Student: A phenylalanine stands out on a loop at this site, away from the leucine-rich strands. It belongs to the target, a ZPR1-type zinc finger domain protein from a Candidatus Bathyarchaeota archaeon.

The target sequence: MIKADEPGKYLAIKGLKKILVKAKHIIYFCVFPSRGGLSLAESAGEASLGLCPLCRRGDLRLSHAEEDLPGYGRVLLLTYKCEACGYKANDLIPLESRQPASYKAKIESVEDLKVKVVRASSGFIEIPELGVEIKPGPASEGYITNVEGLLVRIEEAASTLKGEGEAKGNLKAFLERLERAMRGDEAFTVIVKDPFGSSALLSEAPGKVEKQLLSREEAERLRRELVGVALEYR

The starting binder, a nanobody: QVQLVESGGGLVQPRGSLRLSCAASGFAFGIILESWYRQAPGKEREMVSTIVEPFGKTNYSDSVKGRFTISRDNAKNTVYLHMNSLKPEDTAVYYCNAYLLFGNPWGQGTQVTVSS

Modelled complex:
Amino acid sequence: MIKADEPGKYLAIKGLKKILVKAKHIIYFCVFPSRGGLSLAESAGEASLGLCPLCRRGDLRLSHAEEDLPGYGRVLLLTYKCEACGYKANDLIPLESRQPASYKAKIESVEDLKVKVVRASSGFIEIPELGVEIKPGPASEGYITNVEGLLVRIEEAASTLKGEGEAKGNLKAFLERLERAMRGDEAFTVIVKDPFGSSALLSEAPGKVEKQLLSREEAERLRRELVGVALEYR
Amino acid sequence: QVQLVESGGGLVQPRGSLRLSCAASGFAFGIILESWYRQAPGKEREMVSTIVEPFGKTNYSDSVKGRFTISRDNAKNTVYLHMNSLKPEDTAVYYCNAYLLFGNPWGQGTQVTVSS
């Protein structure tokens, strides 16, 4: 039986030894507005959800705002905050029907870094050329950003990893490659899959984003991963 | 573990009314939002209505606006979908869904059939 001090995987980086990004560090994973994204501080109302589940001493506050995102539809943006321990998280919930889907965008220039990333907490993200996988975890959160902002989040998470010997060298090489990608010096593909259809990639450039509905089987498989994560987090 | 149990489905004539119930039980850490979805045979599951618990804010799909009303009885931990002016196109299995801080459970569904 594995003890829950390592609750799951949120980020896998191909080419590194299995260095897990721990779920308990998600409370330091800030979502901030990026160009073309929505402000996470905006709220149409605020209410108490009761005792904060992390520190169990502060009041967990919920803020929300409704937005109409071009190319996506109406969405409810959520922000959770506990002033006592500094916990903050964000999510989003579509207010219109959306189908389970996969989105793909090839990033070949600095302009392509502006492709919007709408990730709900149920969203799976892959960047095959960089060996990156982001999977939902027990404290997964949603965000609206662009590809550049997504790469910044990946860089920040990877920078907290520790490695020795060969793993340290591999991590350094990954971070250098990631910086080149952020400058537009390296082409890559972003793939977003969501078993509830809540996540998406958006671009005004025709043909930049390819959308494909997930099969029933694939959507069910991804949903089972979400249920499994919830059971493990006990 | 939060469990959602739908009830109130059945066979109804066009222009008739039904009230669906979704009772939540088990350990719940802050239910934030509840939704009704529906799935007709051969079609994808679609959102019908949502209610944001702390604020009482409601939202409806265009296909049901003005005909359906979502509400919640906090004492019974139950969400209702009041369906009026029912049409054959409303025939579907109706599912309750809750969005929690650490989970997104679904109910098993209740059948609504509008004749003709």

How do they meet?

Tutor: The structures and binding effects here all come from computation, not experiment. Numbering runs sequentially along each chain, without an antibody scheme. That phenylalanine is Phe196, and the binder's Trp106 lies against it, while the CDR loops cover the target's strands. Each variant is made from the template, the best design so far, and compared with it.

Student: Does predicted affinity improve with isoleucine 32 to aspartate, phenylalanine 55 to glutamine and tyrosine 99 to lysine?

Tutor: No, predicted affinity drops sharply, and no reliable pose emerges. In the template, CDR1's Ile32 rests on target Leu49, Leu62, Leu78 and Tyr80. CDR2's Phe55 covers target Ala47, Leu62 and His64, and CDR3's Tyr99 hydrogen-bonds to target Asp91. Polar and charged replacements probably suit this greasy surface poorly, but no single edit can be blamed.

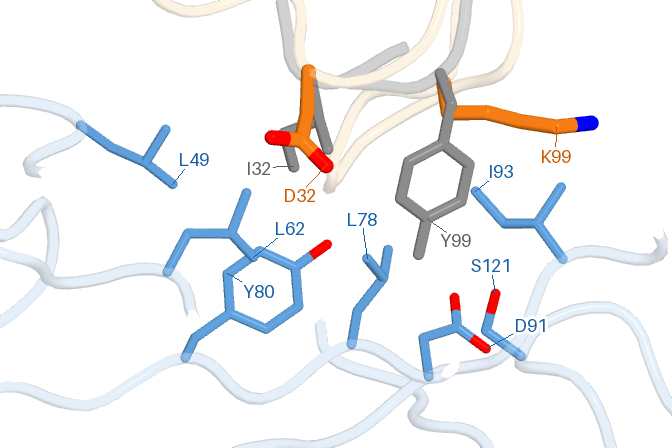
Isoleucine 32 to aspartate and tyrosine 99 to lysine, laid onto the template's pose near target Leu49, Tyr80 and Asp91, with old side chains gray, new ones orange and target residues blue. Only one of the repeated predictions is pictured each time, with dashes for its possible hydrogen bonds; a bond that most other predictions lack is treated as absent in the text.

Student: Would phenylalanine 29 to leucine with isoleucine 32 to valine make the binder bind any differently?

Tutor: Yes, more strongly, by prediction. In CDR1, Phe29 touches target Pro53, whereas Leu29 meets target Leu60. Val32 keeps the partners of Ile32, and the binder's Asn59 gains a hydrogen bond to the backbone of target Leu95. Smaller hydrophobic side chains may settle better here, though the credit is shared. This becomes the template.

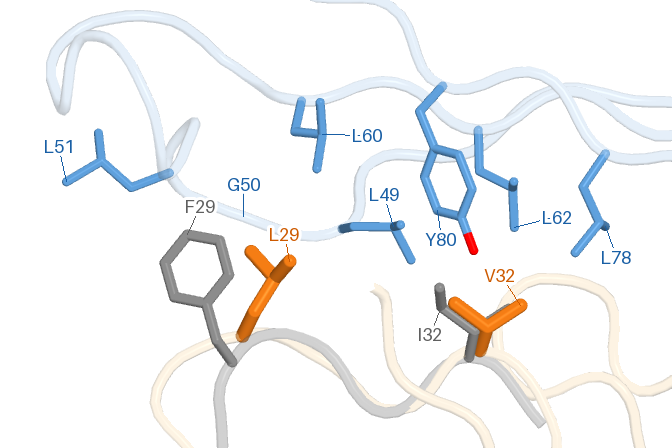
Phenylalanine 29 to leucine and isoleucine 32 to valine, beside target Leu49, Leu60, Leu62, Leu78 and Tyr80.

Student: Is binding lost with phenylalanine 55 to isoleucine?

Tutor: Yes, predicted binding declines steeply, and the binder's placement becomes uncertain. The ring spans target Gly45, Glu46, Ala47, Leu62 and His64. Isoleucine is hydrophobic too, but short and branched, so it probably cannot cover that stretch.

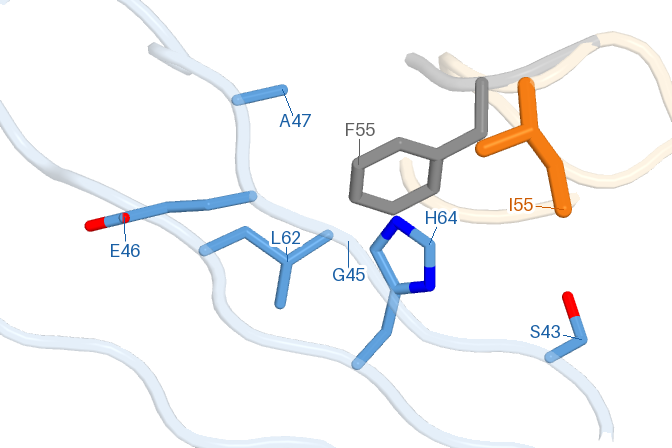
Phenylalanine 55 to isoleucine, near target Ala47, Leu62 and His64.

Student: Phenylalanine 55 to isoleucine together with asparagine 104 to tyrosine: keep or toss?

Tutor: Toss; modelled binding worsens greatly. Ile55 reaches only target His64, and the binder's Leu29 leaves target Leu60. In CDR3, Asn104 merely grazes target Phe196, while Tyr104 lies against target Phe196, Ser122 and Leu226 and hydrogen-bonds to Ser121. Those additions apparently cannot make up for the missing ring at 55.

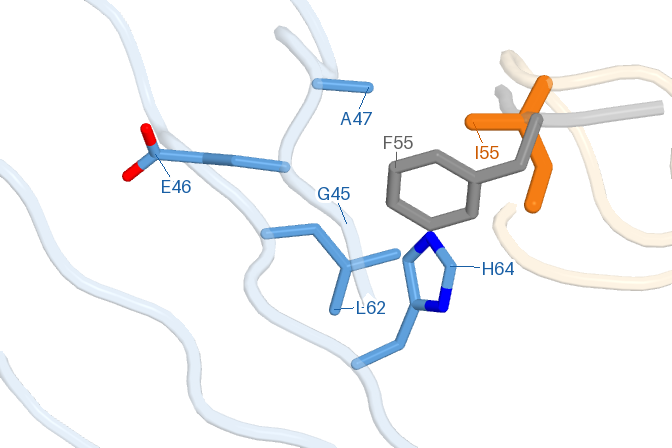
Phenylalanine 55 to isoleucine, with target Gly45, Glu46, Ala47, Leu62 and His64.

Student: Can you tell me whether leucine 33 to lysine with asparagine 104 to tyrosine improves affinity?

Tutor: No, computed affinity falls a long way, with no dependable pose. CDR1's Leu33 sits on target Ile93, where a charge could be costly, but this pair cannot tell us which edit is responsible.

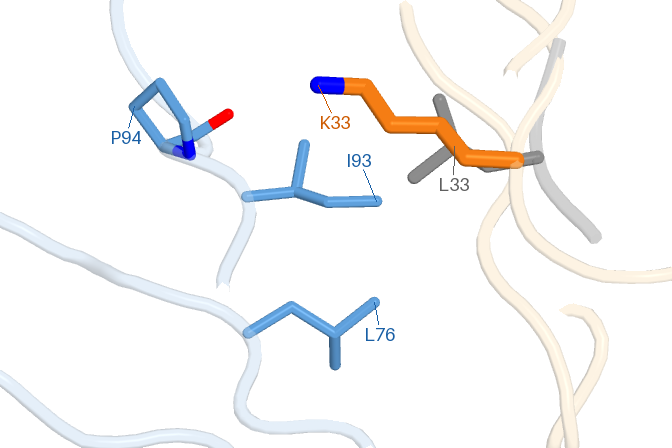
Leucine 33 to lysine, laid onto the template's pose near target Leu76, Ile93 and Pro94.

Student: Would valine 32 to tryptophan with tyrosine 99 to phenylalanine change binding?

Tutor: Yes, it is expected to be much weaker, and the complex is unresolved. Val32 nestles among the target's leucines and Tyr80, where tryptophan may be too bulky. Phe99 also lacks the hydroxyl that bonds to target Asp91, so either edit could matter.

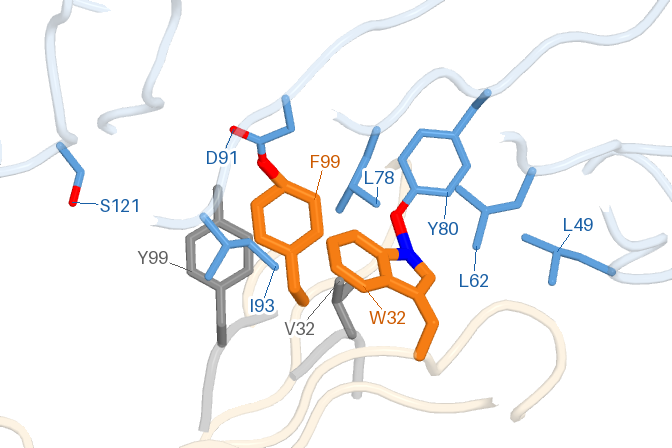
Valine 32 to tryptophan and tyrosine 99 to phenylalanine, near target Leu49, Leu62, Tyr80, Asp91 and Ile93.

Student: Is binding lost with asparagine 59 to alanine?

Tutor: Yes, predicted binding declines. CDR2's Asn59 hydrogen-bonds to target Arg74 and the Leu95 backbone, whereas alanine holds no lasting contact. The binder's Phe102 picks up target Pro138, but its Leu29 loses target Leu60. The amide's hydrogen bonds seem useful in this template.

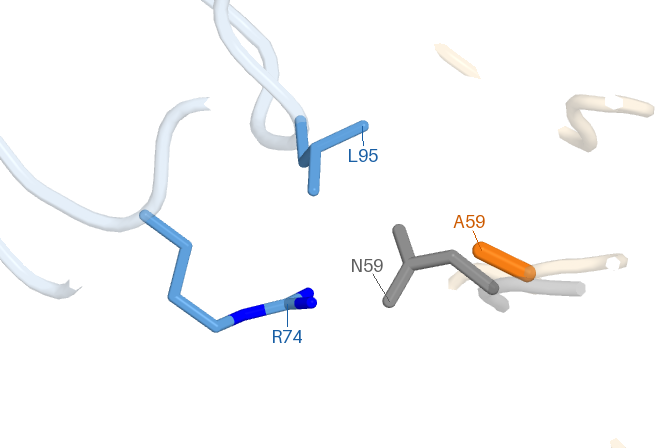
Asparagine 59 to alanine, beside target Arg74 and Leu95.

Student: Leucine 33 to isoleucine, asparagine 59 to leucine and phenylalanine 102 to methionine: keep or toss?

Tutor: Toss; predicted binding is far worse, without a trustworthy pose. Leu59 cannot make the amide's hydrogen bonds, which fits the alanine result. But the edits also reshape the contact with target Ile93 and remove the CDR3 ring that rests on target Pro53, so the cause stays open.

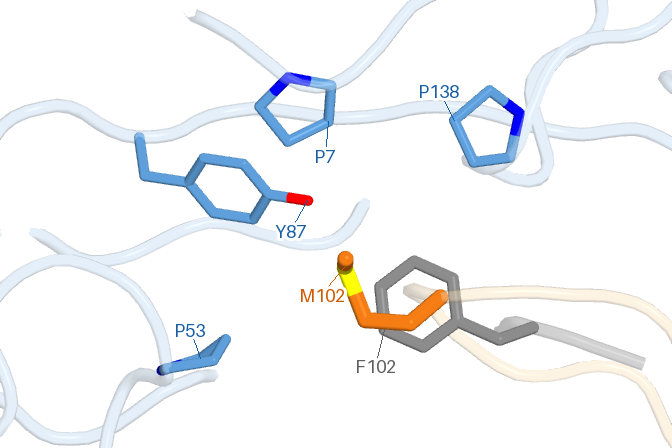
Phenylalanine 102 to methionine, near target Pro53, Tyr87 and Pro138.

Student: Does tyrosine 99 to phenylalanine alone improve affinity?

Tutor: No, predicted affinity is about steady. The hydrogen bond to target Asp91 goes, but the ring lies against target Leu78, Asp91 and Ile93. The hydroxyl appears dispensable, which points to Trp32 as the likelier trouble in the earlier pair. The template keeps Tyr99.

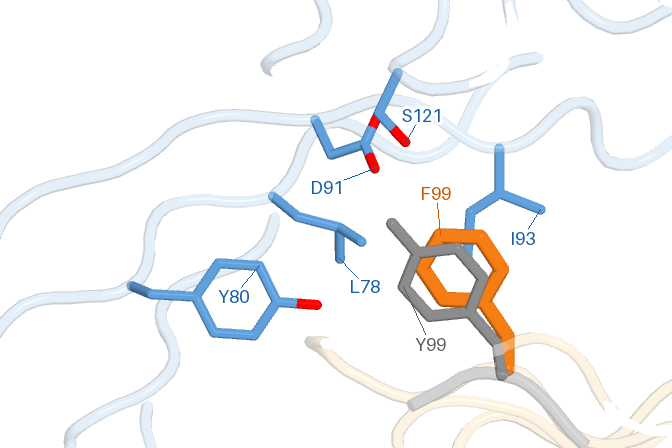
Tyrosine 99 to phenylalanine, beside target Leu78, Asp91 and Ile93.

Student: Would leucine 101 to proline with phenylalanine 102 to glutamate alter binding?

Tutor: Yes, the modelled binding is far weaker, and no convincing pose remains. CDR3's Leu101 contacts target Pro53, Tyr80 and Tyr87, and its neighbour Phe102 shares that proline. A proline in CDR3 restricts the backbone, and glutamate brings charge to a hydrophobic contact. Either could plausibly disrupt the loop's fit.

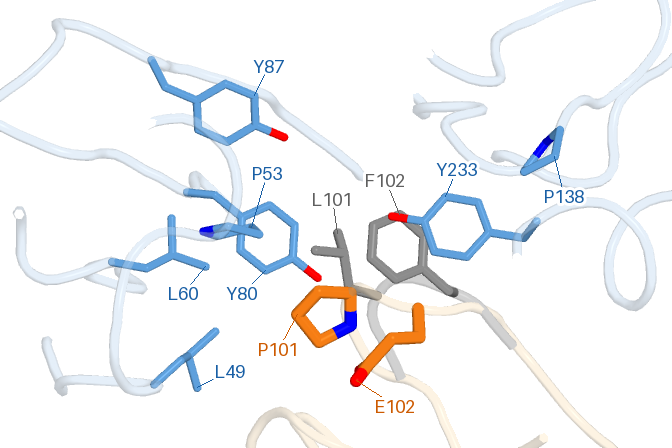
Leucine 101 to proline and phenylalanine 102 to glutamate, near target Pro53, Tyr80 and Tyr87.

Student: Is binding lost with glycine 30 to lysine, leucine 33 to lysine and asparagine 104 to tyrosine?

Tutor: No, a large gain is predicted, and this becomes the template. Lys30 keeps glycine's backbone hydrogen bond to target Leu49 and adds packing against it. Lys33 still touches target Ile93, presumably through its hydrocarbon stem. Tyr104 lies against target Ser122, Phe196 and Leu226, and hydrogen-bonds to Ser121 and the Ser122 backbone. In the framework, Tyr37 meets target Phe196 and Glu44 forms a salt bridge with target Arg223, although the binder's Arg45 also comes near that positive charge.

Without Lys30, the other two edits fare very poorly, so it matters in this combination. Its modest extra contact does not explain so large a swing.

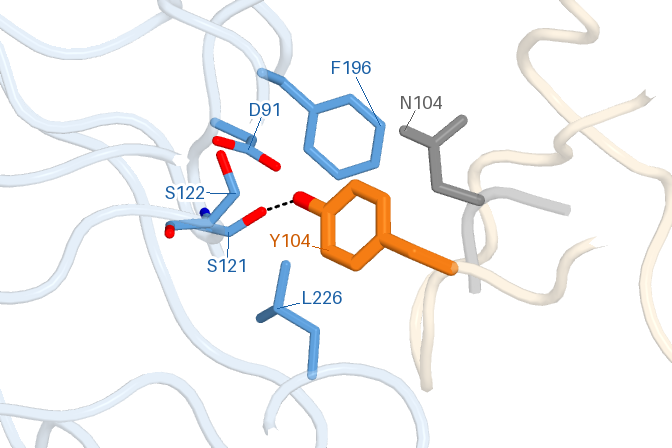
Asparagine 104 to tyrosine, among target Ser121, Ser122, Phe196 and Leu226.

Student: Phenylalanine 55 to leucine with asparagine 97 to serine: keep or toss?

Tutor: Toss; computed binding worsens. Leu55 trades target Leu62 and His64 for Leu76 and Leu95, and the binder's Val32 loses target Leu49. In CDR3, Ser97 gives up the contact Asn97 makes with target Phe196. This fits a preference for the ring at 55, but the serine may contribute.

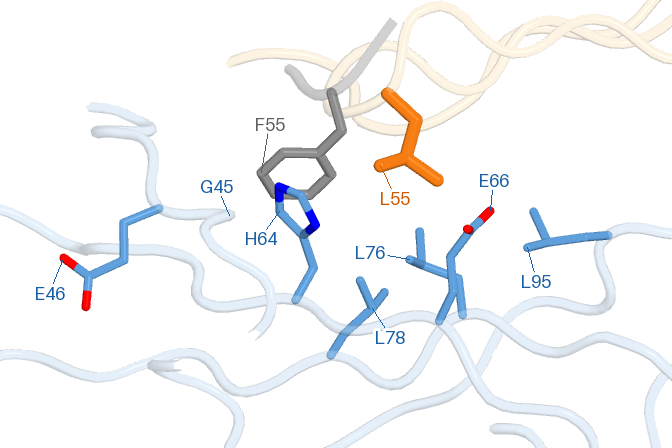
Phenylalanine 55 to leucine, near target His64, Leu76 and Leu95.

Student: Can you tell me whether leucine 29 to isoleucine, asparagine 97 to aspartate and glycine 103 to proline improve affinity?

Tutor: No, predicted affinity drops heavily, and the pose shifts. Ile29 keeps target Leu49 and Leu60 but loses Gly50 and Pro53. Pro103 reaches target Phe196, while the binder's Asp97 and Tyr37 lose touch with it, and the salt bridge to target Arg223 breaks. A stiffer CDR3 or the new charge might move the binder, but the edits cannot be separated.

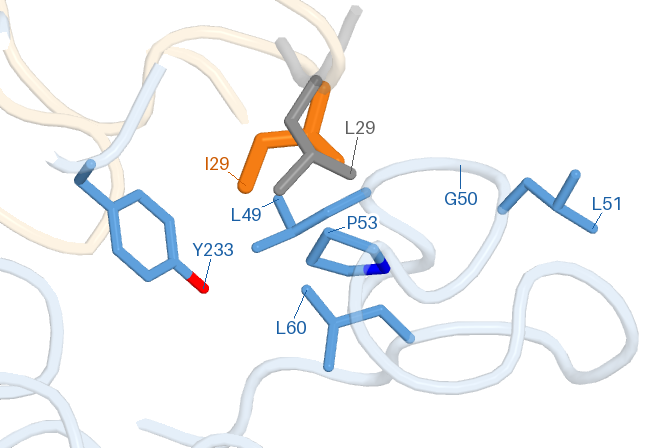
Leucine 29 to isoleucine, beside target Leu49, Gly50, Pro53 and Leu60.

Student: Would glycine 103 to arginine make any difference to binding?

Tutor: Yes, the binder is predicted to bind more strongly, and the edit stays. Gly103 just brushes target Ala230, and Arg103 only skims that residue and Pro138, so its own contacts explain little. The binder's Leu101 gains a backbone hydrogen bond to target Tyr80, and its Phe102 moves from target Pro53 onto Tyr80. Binder Gly42 gains a backbone hydrogen bond to target Arg216, though binder Asn59 loses its bond to target Leu95. Replacing the glycine may reseat CDR3.

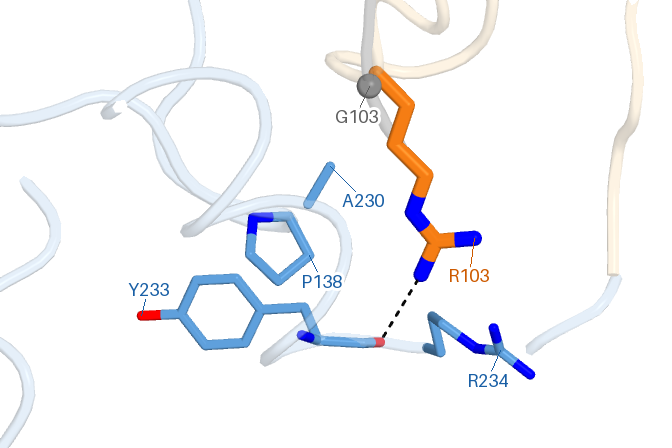
Glycine 103 to arginine, near target Pro138, Ala230, Tyr233 and Arg234.

Student: Which design is best overall?

Tutor: That one, carrying Leu29, Lys30, Val32, Lys33, Arg103 and Tyr104. It is predicted to bind far better than the start, with a confidently modelled interface.

Its sequence: QVQLVESGGGLVQPRGSLRLSCAASGFALKIVKESWYRQAPGKEREMVSTIVEPFGKTNYSDSVKGRFTISRDNAKNTVYLHMNSLKPEDTAVYYCNAYLLFRYPWGQGTQVTVSS

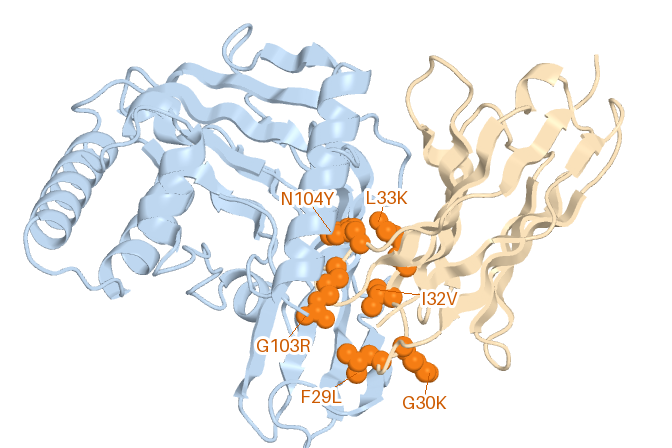
The final complex, with the target pale blue, the binder pale orange and side chains that differ from the start as orange spheres.

Student: So what does this target want from a binder?

Tutor: The predictions favor compact hydrophobic side chains at binder positions 29 and 32, against the target's Leu49, Leu60 and Leu62, and phenylalanine at 55 over its Leu62 and His64. Tyrosine or phenylalanine serves at 99, and the best design keeps Leu101 and Phe102 on target Tyr80. Tyr104 packs against target Phe196 and bonds to the nearby serines, but pays off only in company with Lys30 and Lys33. Arginine is favored over glycine at 103, and asparagine over alanine at 59.

They argue against isoleucine at 55 and probably tryptophan at 32. Acidic residues at 32, 97 or 102 and prolines at 101 or 103 also look risky, though that evidence comes only from combined edits.